Mutating a helical minibinder against an Arthrobacter DUF4352 protein

A tryptophan on a loop, with charged residues nearby, was the most distinctive feature of the site. The target was a DUF4352 domain-containing protein from an unclassified Arthrobacter, and the binder was a three-helix protein of 73 residues. All structures and outcomes here came from prediction, and none was measured.

Target sequence: MKKLFLPLVALSLIAAGCGTTDVQHAQEPVPSDTQEQTAKSLKSTLPPTATPTPTPSPTEKGYAEVGEPAEQGGVQMTVHSAANSPTVSLNQTNYRSGSGYETYTEVPAQTGGHYVIVTTTVKNNGKESMDLTCGWPIEVGLFDAEDRLFDPIDSLYEMKDNPQCNASLQPGFESQMSYGFLVPDGAKVLALAFRDTETEPSAEPAIVRLDLP

Starting binder: DLEYEFKKFAKGVINLIKEALKAKESGNYAEFESFKKSIKEQIEKFKKLYGIDDDYKGIQLFKKLVDFALNNN

Backbone model:
Amino acid sequence: MKKLFLPLVALSLIAAGCGTTDVQHAQEPVPSDTQEQTAKSLKSTLPPTATPTPTPSPTEKGYAEVGEPAEQGGVQMTVHSAANSPTVSLNQTNYRSGSGYETYTEVPAQTGGHYVIVTTTVKNNGKESMDLTCGWPIEVGLFDAEDRLFDPIDSLYEMKDNPQCNASLQPGFESQMSYGFLVPDGAKVLALAFRDTETEPSAEPAIVRLDLP
Amino acid sequence: DLEYEFKKFAKGVINLIKEALKAKESGNYAEFESFKKSIKEQIEKFKKLYGIDDDYKGIQLFKKLVDFALNNN
């Protein structure tokens, strides 16, 4: 057995003993970018004149649409797309994602399932930095028509173009952030929900309606 | 639900450990120390958010295993 494997398995069993279970990936990936100083504009270049964007507030109707910013606590999320995929692009190398030495492989879903890939921009409207992939700053889930909740995959930091594990998104800045979810075939995924983990667990999540086929 | 939240927190710490060990094996010791600092901060954040102190047996055991994983590789 490898020297890393046994301690990580024991940590996973403790998490499972508290009612959680995760699939582990004991590779040495490094993400390819540290320049995700956000390129997304929370502020458009002025002057925007021809097309006002008076998007209804998500709180007025209780949810946001794809393309609309939604906010809960200090987290603002704009979902740009949601798509079914038989694969997710993961760094399965022993290099950290972002090192420049990693490569990405299309990883198939388990038989009987597929991935839903949700691409977003996350803005930090809070007072402290966020580690989007490893810091647990945001609880995100998908809901389907049978009220099942699907968690994201654990290895978000291995997804192509995601922020590096232990990277900091500073207050007032934004970053691209993709979420991968394994769902059973035939699930009718309706919405994404998210909550700033610094709010009370009972706080109402923000809801983003998805337009998956 | 504290059990669900602990699961999420623990997954994040496990991922930080995995990446920390890669940094250590690559000889990036400043980065390894940064990861160790972040892991400690995440544990204290969780304790503060849920009003848990070090006497809670789940946290004691988790911290011991984290220390073992970081110090025996």
């Amino acid at each position: 057995m490898k020297k890393l494997f046994l301690p990580l398995v024991a940590l996973s069993l403790i998490a499972a003993g508290c009612g959680t279970t995760d699939v582990q990936h004991a590779q040495e990936p490094v993400p390819s970018d540290t320049q995700e100083q956000t390129a997304k504009s929370l502020k458009s270049t002025l002057p925007p004149t021809a097309t006002p964007t008076p998007t209804p507030s998500p709180t007025e109707k209780g949810y946001a649409e794809v393309g609309e910013p939604a906010e809960q606590g200090g987290v603002q999320m704009t979902v740009h797309s949601a798509a079914n995929s038989p694969t997710v692009s993961l760094n399965q190398t022993n290099y950290r994602s972002g090192s420049g030495y990693e490569t990405y492989t299309e990883v198939p879903a388990q038989t009987g399932g597929h991935y839903v890939i949700v691409t977003t921009t996350v803005k930090n409207n809070g007072k402290e930095s966020m580690d989007l992939t490893c810091g647990w700053p945001i609880e995100v889930g998908l809901f389907d028509a049978e009220d099942r909740l699907f968690d994201p995959i654990d290895s978000l930091y291995e997804m192509k173009d995601n922020p590096q594990c232990n990277a900091s998104l500073q207050p007032g800045f934004e970053s691209q952030m993709s979420y991968g979810f394994l769902v059973p075939d035939g699930a009718k995924v309706l919405a994404l929900a998210f909550r700033d983990t610094e709010t009370e667990p009972s706080a109402e999540p923000a809801i983003v309606r998805l337009d998956l086929p | 639900d504290l059990e669900y939240e602990f699961k999420k927190f623990a997954k994040g710490v496990i991922n930080l450990i995995k990446e920390a060990l890669k940094a250590k094996e690559s000889g990036n010791y400043a980065e390894f120390e940064s990861f160790k600092k972040s892991i400690k901060e995440q544990i204290e954040k969780f304790k503060k958010l849920y009003g848990i102190d070090d006497d809670y047996k789940g946290i004691q055991l988790f911290k011991k295993l984290v220390d073992f994983a970081l110090n025996n590789n």

Binder helices 1 and 2 lay against the target's Trp136 and a patch comprising Arg96, Cys134, Tyr157, Cys165 and Asn166. Helix 3 and parts of helix 1 met the target's hydrophobic N-terminal stretch. Each mutant was made from, and compared with, the working design, meaning the best so far. All mutations were in the binder.

1. N28D/F62L ranked better and became the working design. Loop position 28 had no steady contact before or after, while shortening Phe62 in helix 3 removed its packing against the target's Leu11. The binder shifted, and its Lys8 gained a salt bridge to Glu139. That pairing may have helped, but neither mutation could be credited alone.

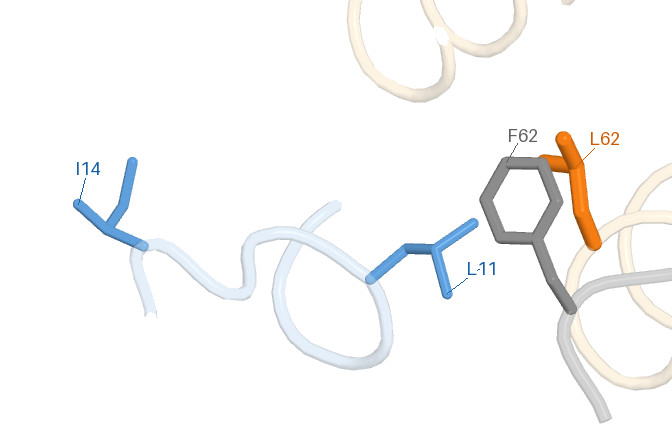
F62L near target Leu11 and Ile14, with the old side chain gray, the new one orange and target residues blue. Throughout, dashed lines are the polar contacts of just the one model drawn; a bond that most other predictions lack is treated as absent in the text.

2. K8N/F46L was predicted to be deleterious. Asn8 in helix 1 still lay against the target's Trp136 but lacked the lysine's salt bridges to Glu139 and Asp151. Leu46 in helix 2 lost the phenylalanine's contact with Trp136, and binder Glu5 and Phe9 also slipped off the ring. Lost charge pairing and poorer packing probably both mattered.

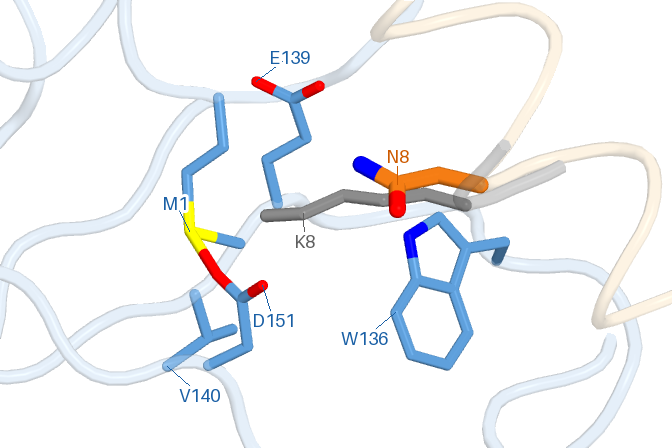
K8N with target Trp136, Glu139 and Asp151.

3. L65K/A69G, in helix 3, was inferior by the score. Lys65 gave up the leucine's packing on target Leu11, and Gly69 lost a marginal contact with Leu6. As the binder moved, its Lys8 salt bridges broke. Lysine suits a greasy surface poorly and glycine tends to destabilize helices, so either could have contributed.

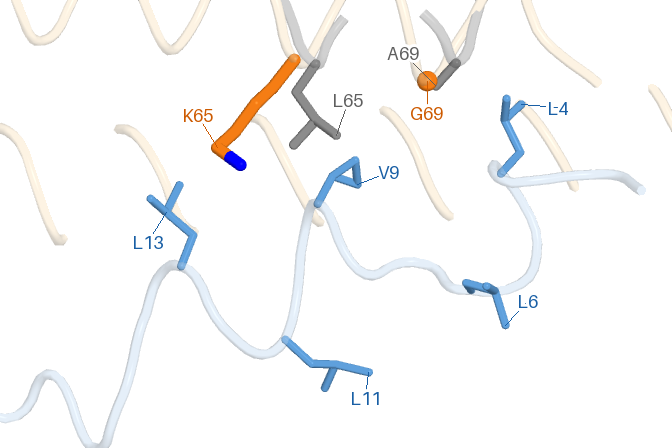
L65K and A69G near target Leu6 and Leu11.

4. L21I/Q42S was predicted to be neutral and was not kept. Position 21 in helix 1 only grazed the target's N-terminal leucines with either side chain. Ser42 in helix 2 lost the glutamine's packing against target Gly135, apparently at little cost.

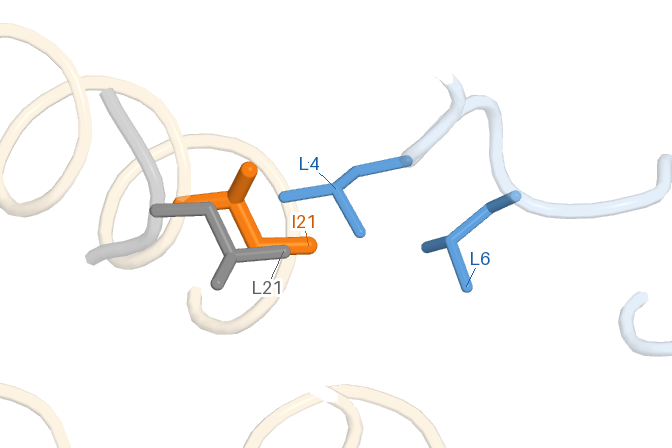
L21I beside target Leu4 and Leu6.

5. N15G/L16D/E25R, all in helix 1, ranked far worse, with no reliable binding mode predicted. Asn15 had hydrogen-bonded to the backbone of target Asp154 and rested on Tyr157, Leu16 had covered Cys134, Cys165 and Asn166, and Glu25 had been peripheral. Glycine has no side chain to offer, and Asp16 may have been repelled by the target's nearby Asp131.

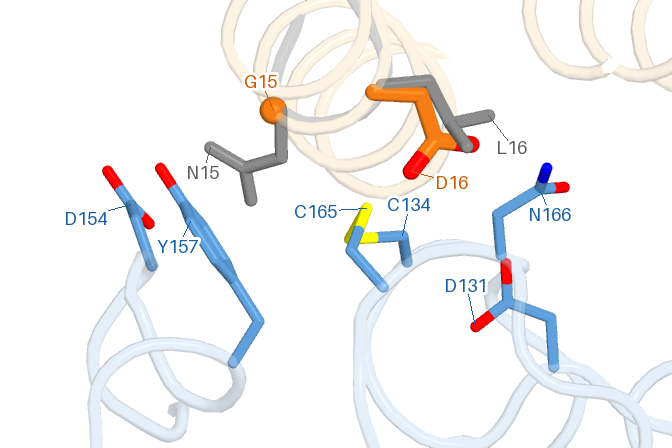
L16D and N15G laid onto the earlier pose, with target Asp131, Cys134, Asp154, Tyr157 and Cys165.

6. Q42S/L61E/L62F left the ranking essentially unchanged and was set aside. Ser42 again lost contact with target Gly135. In helix 3, Glu61 lay against target Ile14 and the restored Phe62 regained Leu11, while binder Tyr50 left Trp136. Added contact with the N-terminal stretch thus brought no net benefit.

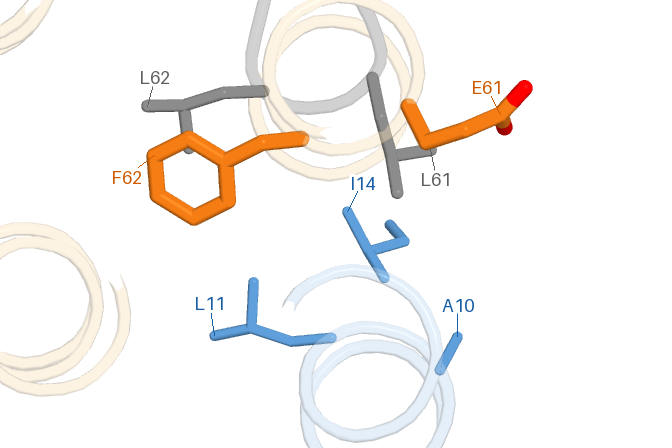
L62F and L61E with target Leu11 and Ile14.

7. E25R/S38Y/L65R was predicted to be strongly deleterious. Tyr38 in helix 2 replaced the serine's hydrogen bond to target Asn166 with one to Asp131 and packed against both residues. Arg65 lost the Leu11 contact, and Arg25 merely brushed Asn94. The binder docked differently, perhaps because the bulky tyrosine did not fit the original arrangement.

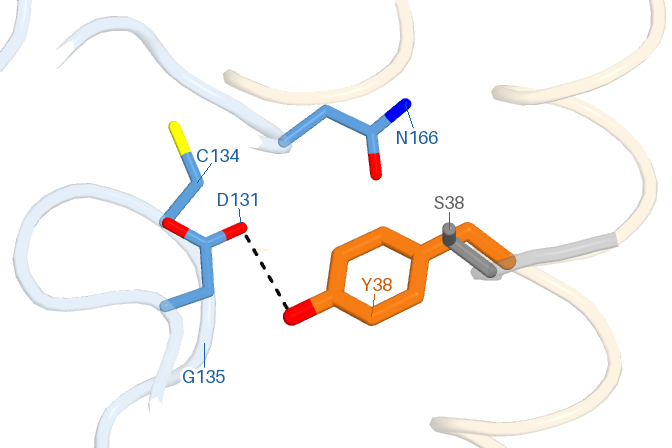
S38Y with target Asp131 and Asn166.

8. L16K/A30K was superior by the score and became the working design. Lys16 preserved the leucine's packing on target Cys134 and Cys165 and added a salt bridge to Asp131, as suits a long aliphatic chain with a charged tip. In a shifted pose, binder Glu31 hydrogen-bonded to Asn166 and Gln42 to the Cys134 backbone. Position 30 in helix 2 stayed clear of the target, making Lys16 the likelier cause, though it was not tested alone.

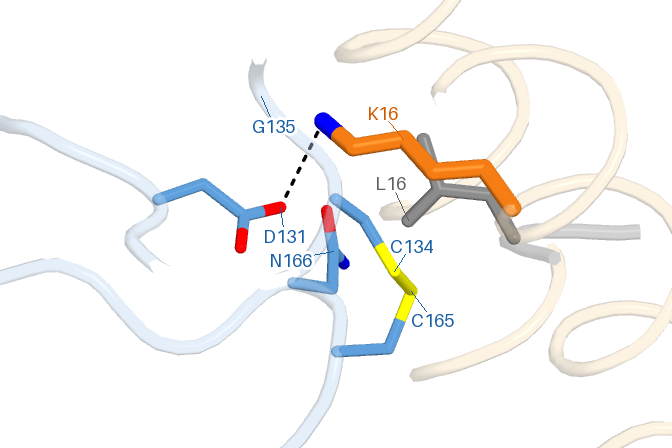
L16K with target Asp131, Cys134 and Cys165.

9. E5Q/K22E/E33I ranked worse. In helix 1, Gln5 stayed on target Trp136 and hydrogen-bonded to Glu139 and Arg195, relieving a like-charge approach to the former but sacrificing the salt bridge to the latter. Glu22 lost the lysine's hydrogen bond to the Thr93 backbone and its close packing on Asn94 and Arg96. Position 33 made no contact, so the other losses seemed the likelier explanation.

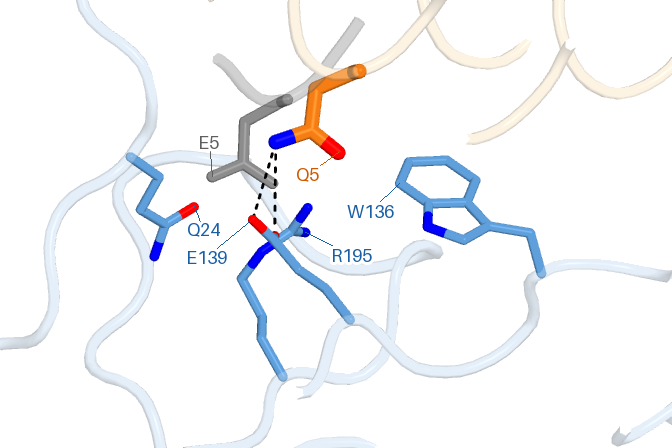
E5Q with target Trp136, Glu139 and Arg195.

10. F9L/N15R was markedly inferior by the score. Leu9 in helix 1 lost the phenylalanine's packing on target Trp136. Arg15 reached that ring, kept Tyr157 and formed a salt bridge with Asp154, but lacked the asparagine's backbone hydrogen bond. Binder Tyr4 also lost Asp151, and Glu5 lost Trp136 and Arg195, suggesting that the start of helix 1 had been unseated.

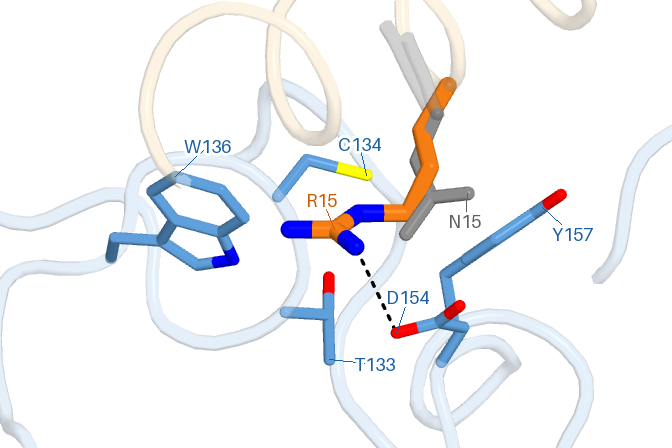
N15R with target Trp136, Asp154 and Tyr157.

11. For F9L/K11E/F35V the prediction was strongly deleterious, and no credible complex emerged. Phe9 had met target Trp136, Lys11 in helix 1 had paired with Asp154, and Phe35 in helix 2 had packed against Arg96, Cys165 and Asn166. Removing the aromatic rings while setting an acid opposite Asp154 probably compounded the damage.

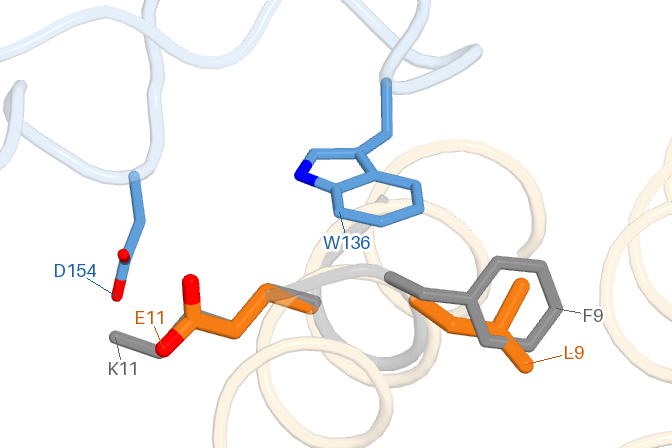
K11E and F9L laid onto the earlier pose, with target Trp136 and Asp154.

12. L49Q/F68W ranked worse. Gln49 in helix 2 turned a glancing contact into a hydrogen bond with the backbone of target Thr197, and Trp68 in helix 3 newly reached Pro7. However, the binder shifted, taking its Glu5 and Phe9 off Trp136 and loosening Lys11 from Asp154. Gains at the edge apparently did not repay losses at the center.

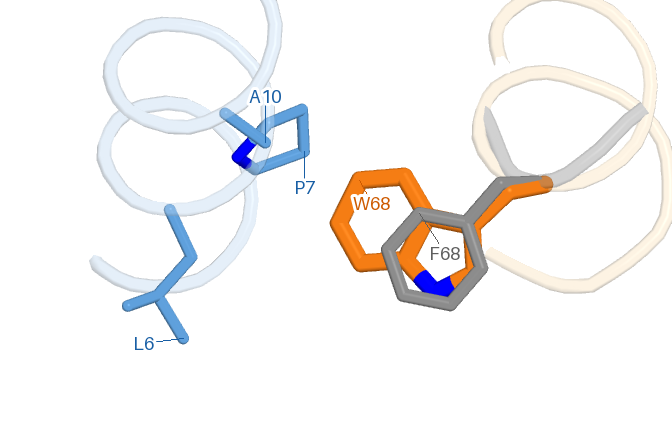
F68W with target Leu6 and Pro7, the old binder laid onto the new pose.

13. K18F/K22H/F35Q was far inferior by the score, and its placement on the target was uncertain. Lys18 in helix 1 had only skimmed target Tyr157, whereas Lys22 had engaged Thr93, Asn94 and Arg96. Glutamine at 35 would lack the broad nonpolar face that had covered Arg96, Cys165 and Asn166, a plausible contributor.

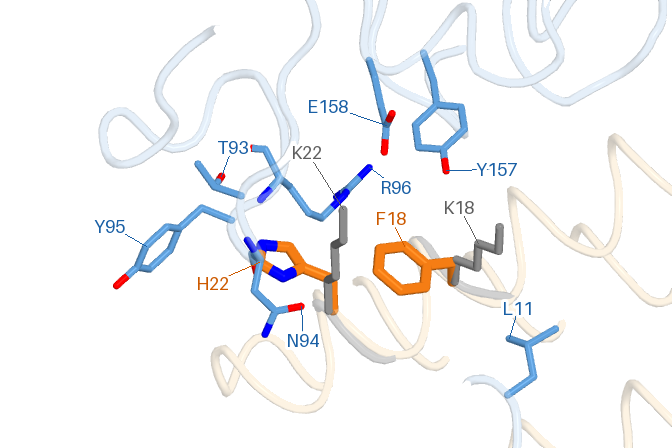
K18F and K22H laid onto the earlier pose, with target Thr93, Asn94, Arg96 and Tyr157.

14. E19R/A23S/F35L also ranked much worse. Arg19 in helix 1 kept target Tyr157 and Cys165 and hydrogen-bonded to the Asn94 backbone, but could not replace the glutamate's salt bridge to Arg96. Ser23 lost a slight contact with that arginine, and Leu35 retained only Asn166. Binder Lys22 moved off Arg96 to pair with Glu158. Abandoning Arg96 was probably costly.

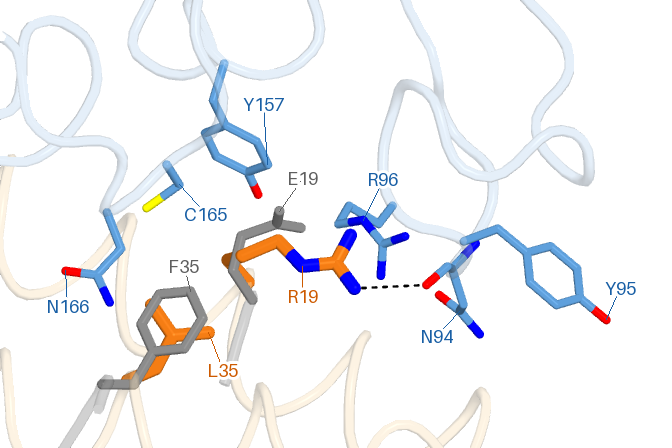
E19R and F35L with target Arg96, Tyr157, Cys165 and Asn166.

15. K24R/E31A was predicted to be deleterious. Position 24 in helix 1 remained out of contact, while Ala31 in helix 2 forfeited the glutamate's salt bridge to target Arg96 and hydrogen bond to Asn166. Although binder Lys16 picked up Asn166, the result again suggested that Arg96 favored acidic partners.

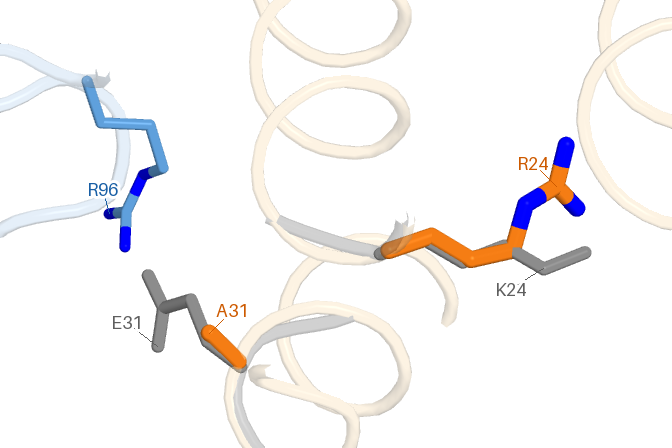
E31A and K24R with target Arg96, the old binder laid onto the new pose.

16. N15S/F35Q ranked far worse and yielded no dependable docking. Serine may have been too short to bridge the target's Asp154 backbone and Tyr157 as Asn15 had, and glutamine again replaced the ring that had rested on Arg96, Cys165 and Asn166. Their effects could not be separated.

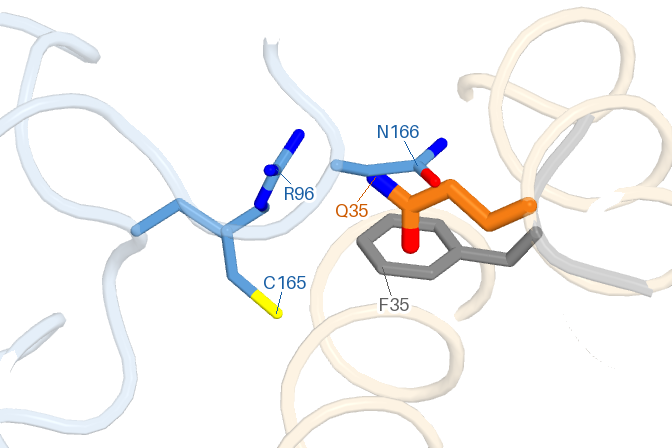
F35Q laid onto the earlier pose, with target Arg96, Cys165 and Asn166.

17. G12Y/F35T was predicted to be highly deleterious, again without a trustworthy pose. Gly12 in helix 1 had just touched target Cys134, so there may have been no room for tyrosine. Threonine, small and beta-branched, was unlikely to fill the space left by Phe35.

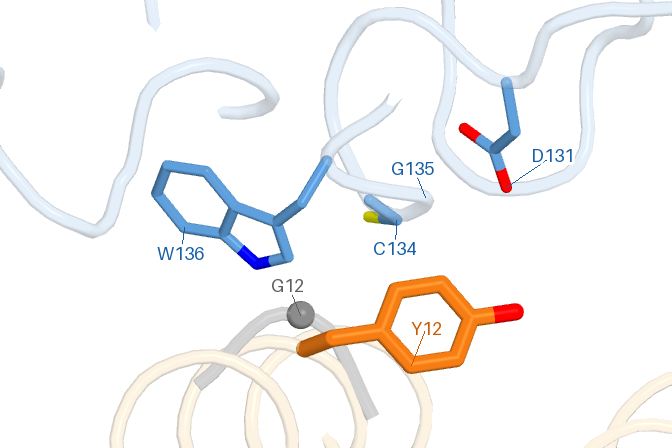
G12Y with target Cys134, Gly135 and Trp136.

18. E5D/L61K/F68E was predicted to be beneficial and became the working design. Asp5 kept the glutamate's packing on target Trp136 and salt bridge to Arg195, and still lay close to Glu139. Helix 3 positions 61 and 68 had no steady contact before or after. Binder Lys16 gained a hydrogen bond to Asn166, while Phe46 left Trp136. These contacts did not clearly explain the gain.

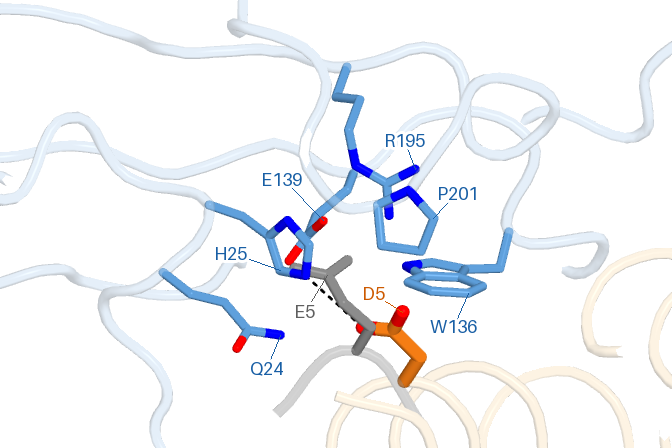
E5D with target Trp136, Glu139 and Arg195.

The best design overall was mutant 18, carrying E5D/L16K/N28D/A30K/L61K/F62L/F68E. It ranked far better than the start, and its interface was predicted with confidence.

Final binder: DLEYDFKKFAKGVINKIKEALKAKESGDYKEFESFKKSIKEQIEKFKKLYGIDDDYKGIQKLKKLVDEALNNN

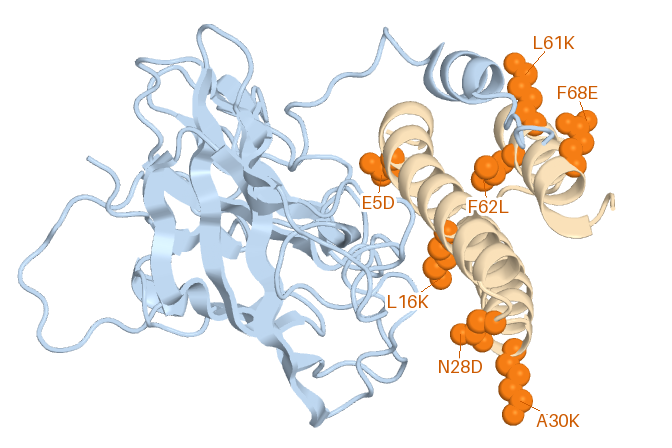
The final complex, with the target pale blue, the binder pale orange and side chains that differ from the start as orange spheres.

The predictions favored an interface carried by helices 1 and 2. Target Trp136 was best served by binder Phe9, an acid at position 5 paired with Arg195, and Lys8 paired with Glu139 and Asp151. Further along, they favored Lys11 and Asn15 against target Asp154, and Lys16 lying over the cysteines to reach Asp131. Around target Arg96, they favored glutamates at binder positions 19 and 31, lysine at 22 and the aromatic ring of Phe35. Every mutant that replaced Phe9, Asn15 or Phe35 ranked far worse, although none of these changes was made alone.

The same evidence argued against acids at binder positions 11 and 16, bulky residues at 12 and 38, and basic residues in place of Leu65. Extra contact with the target's N-terminal stretch went unrewarded, and helix 3 tolerated charges at 61 and 68. Above all, the predictions favored keeping the packing and charge pairs around Trp136 and Arg96 over adding contacts at the rim.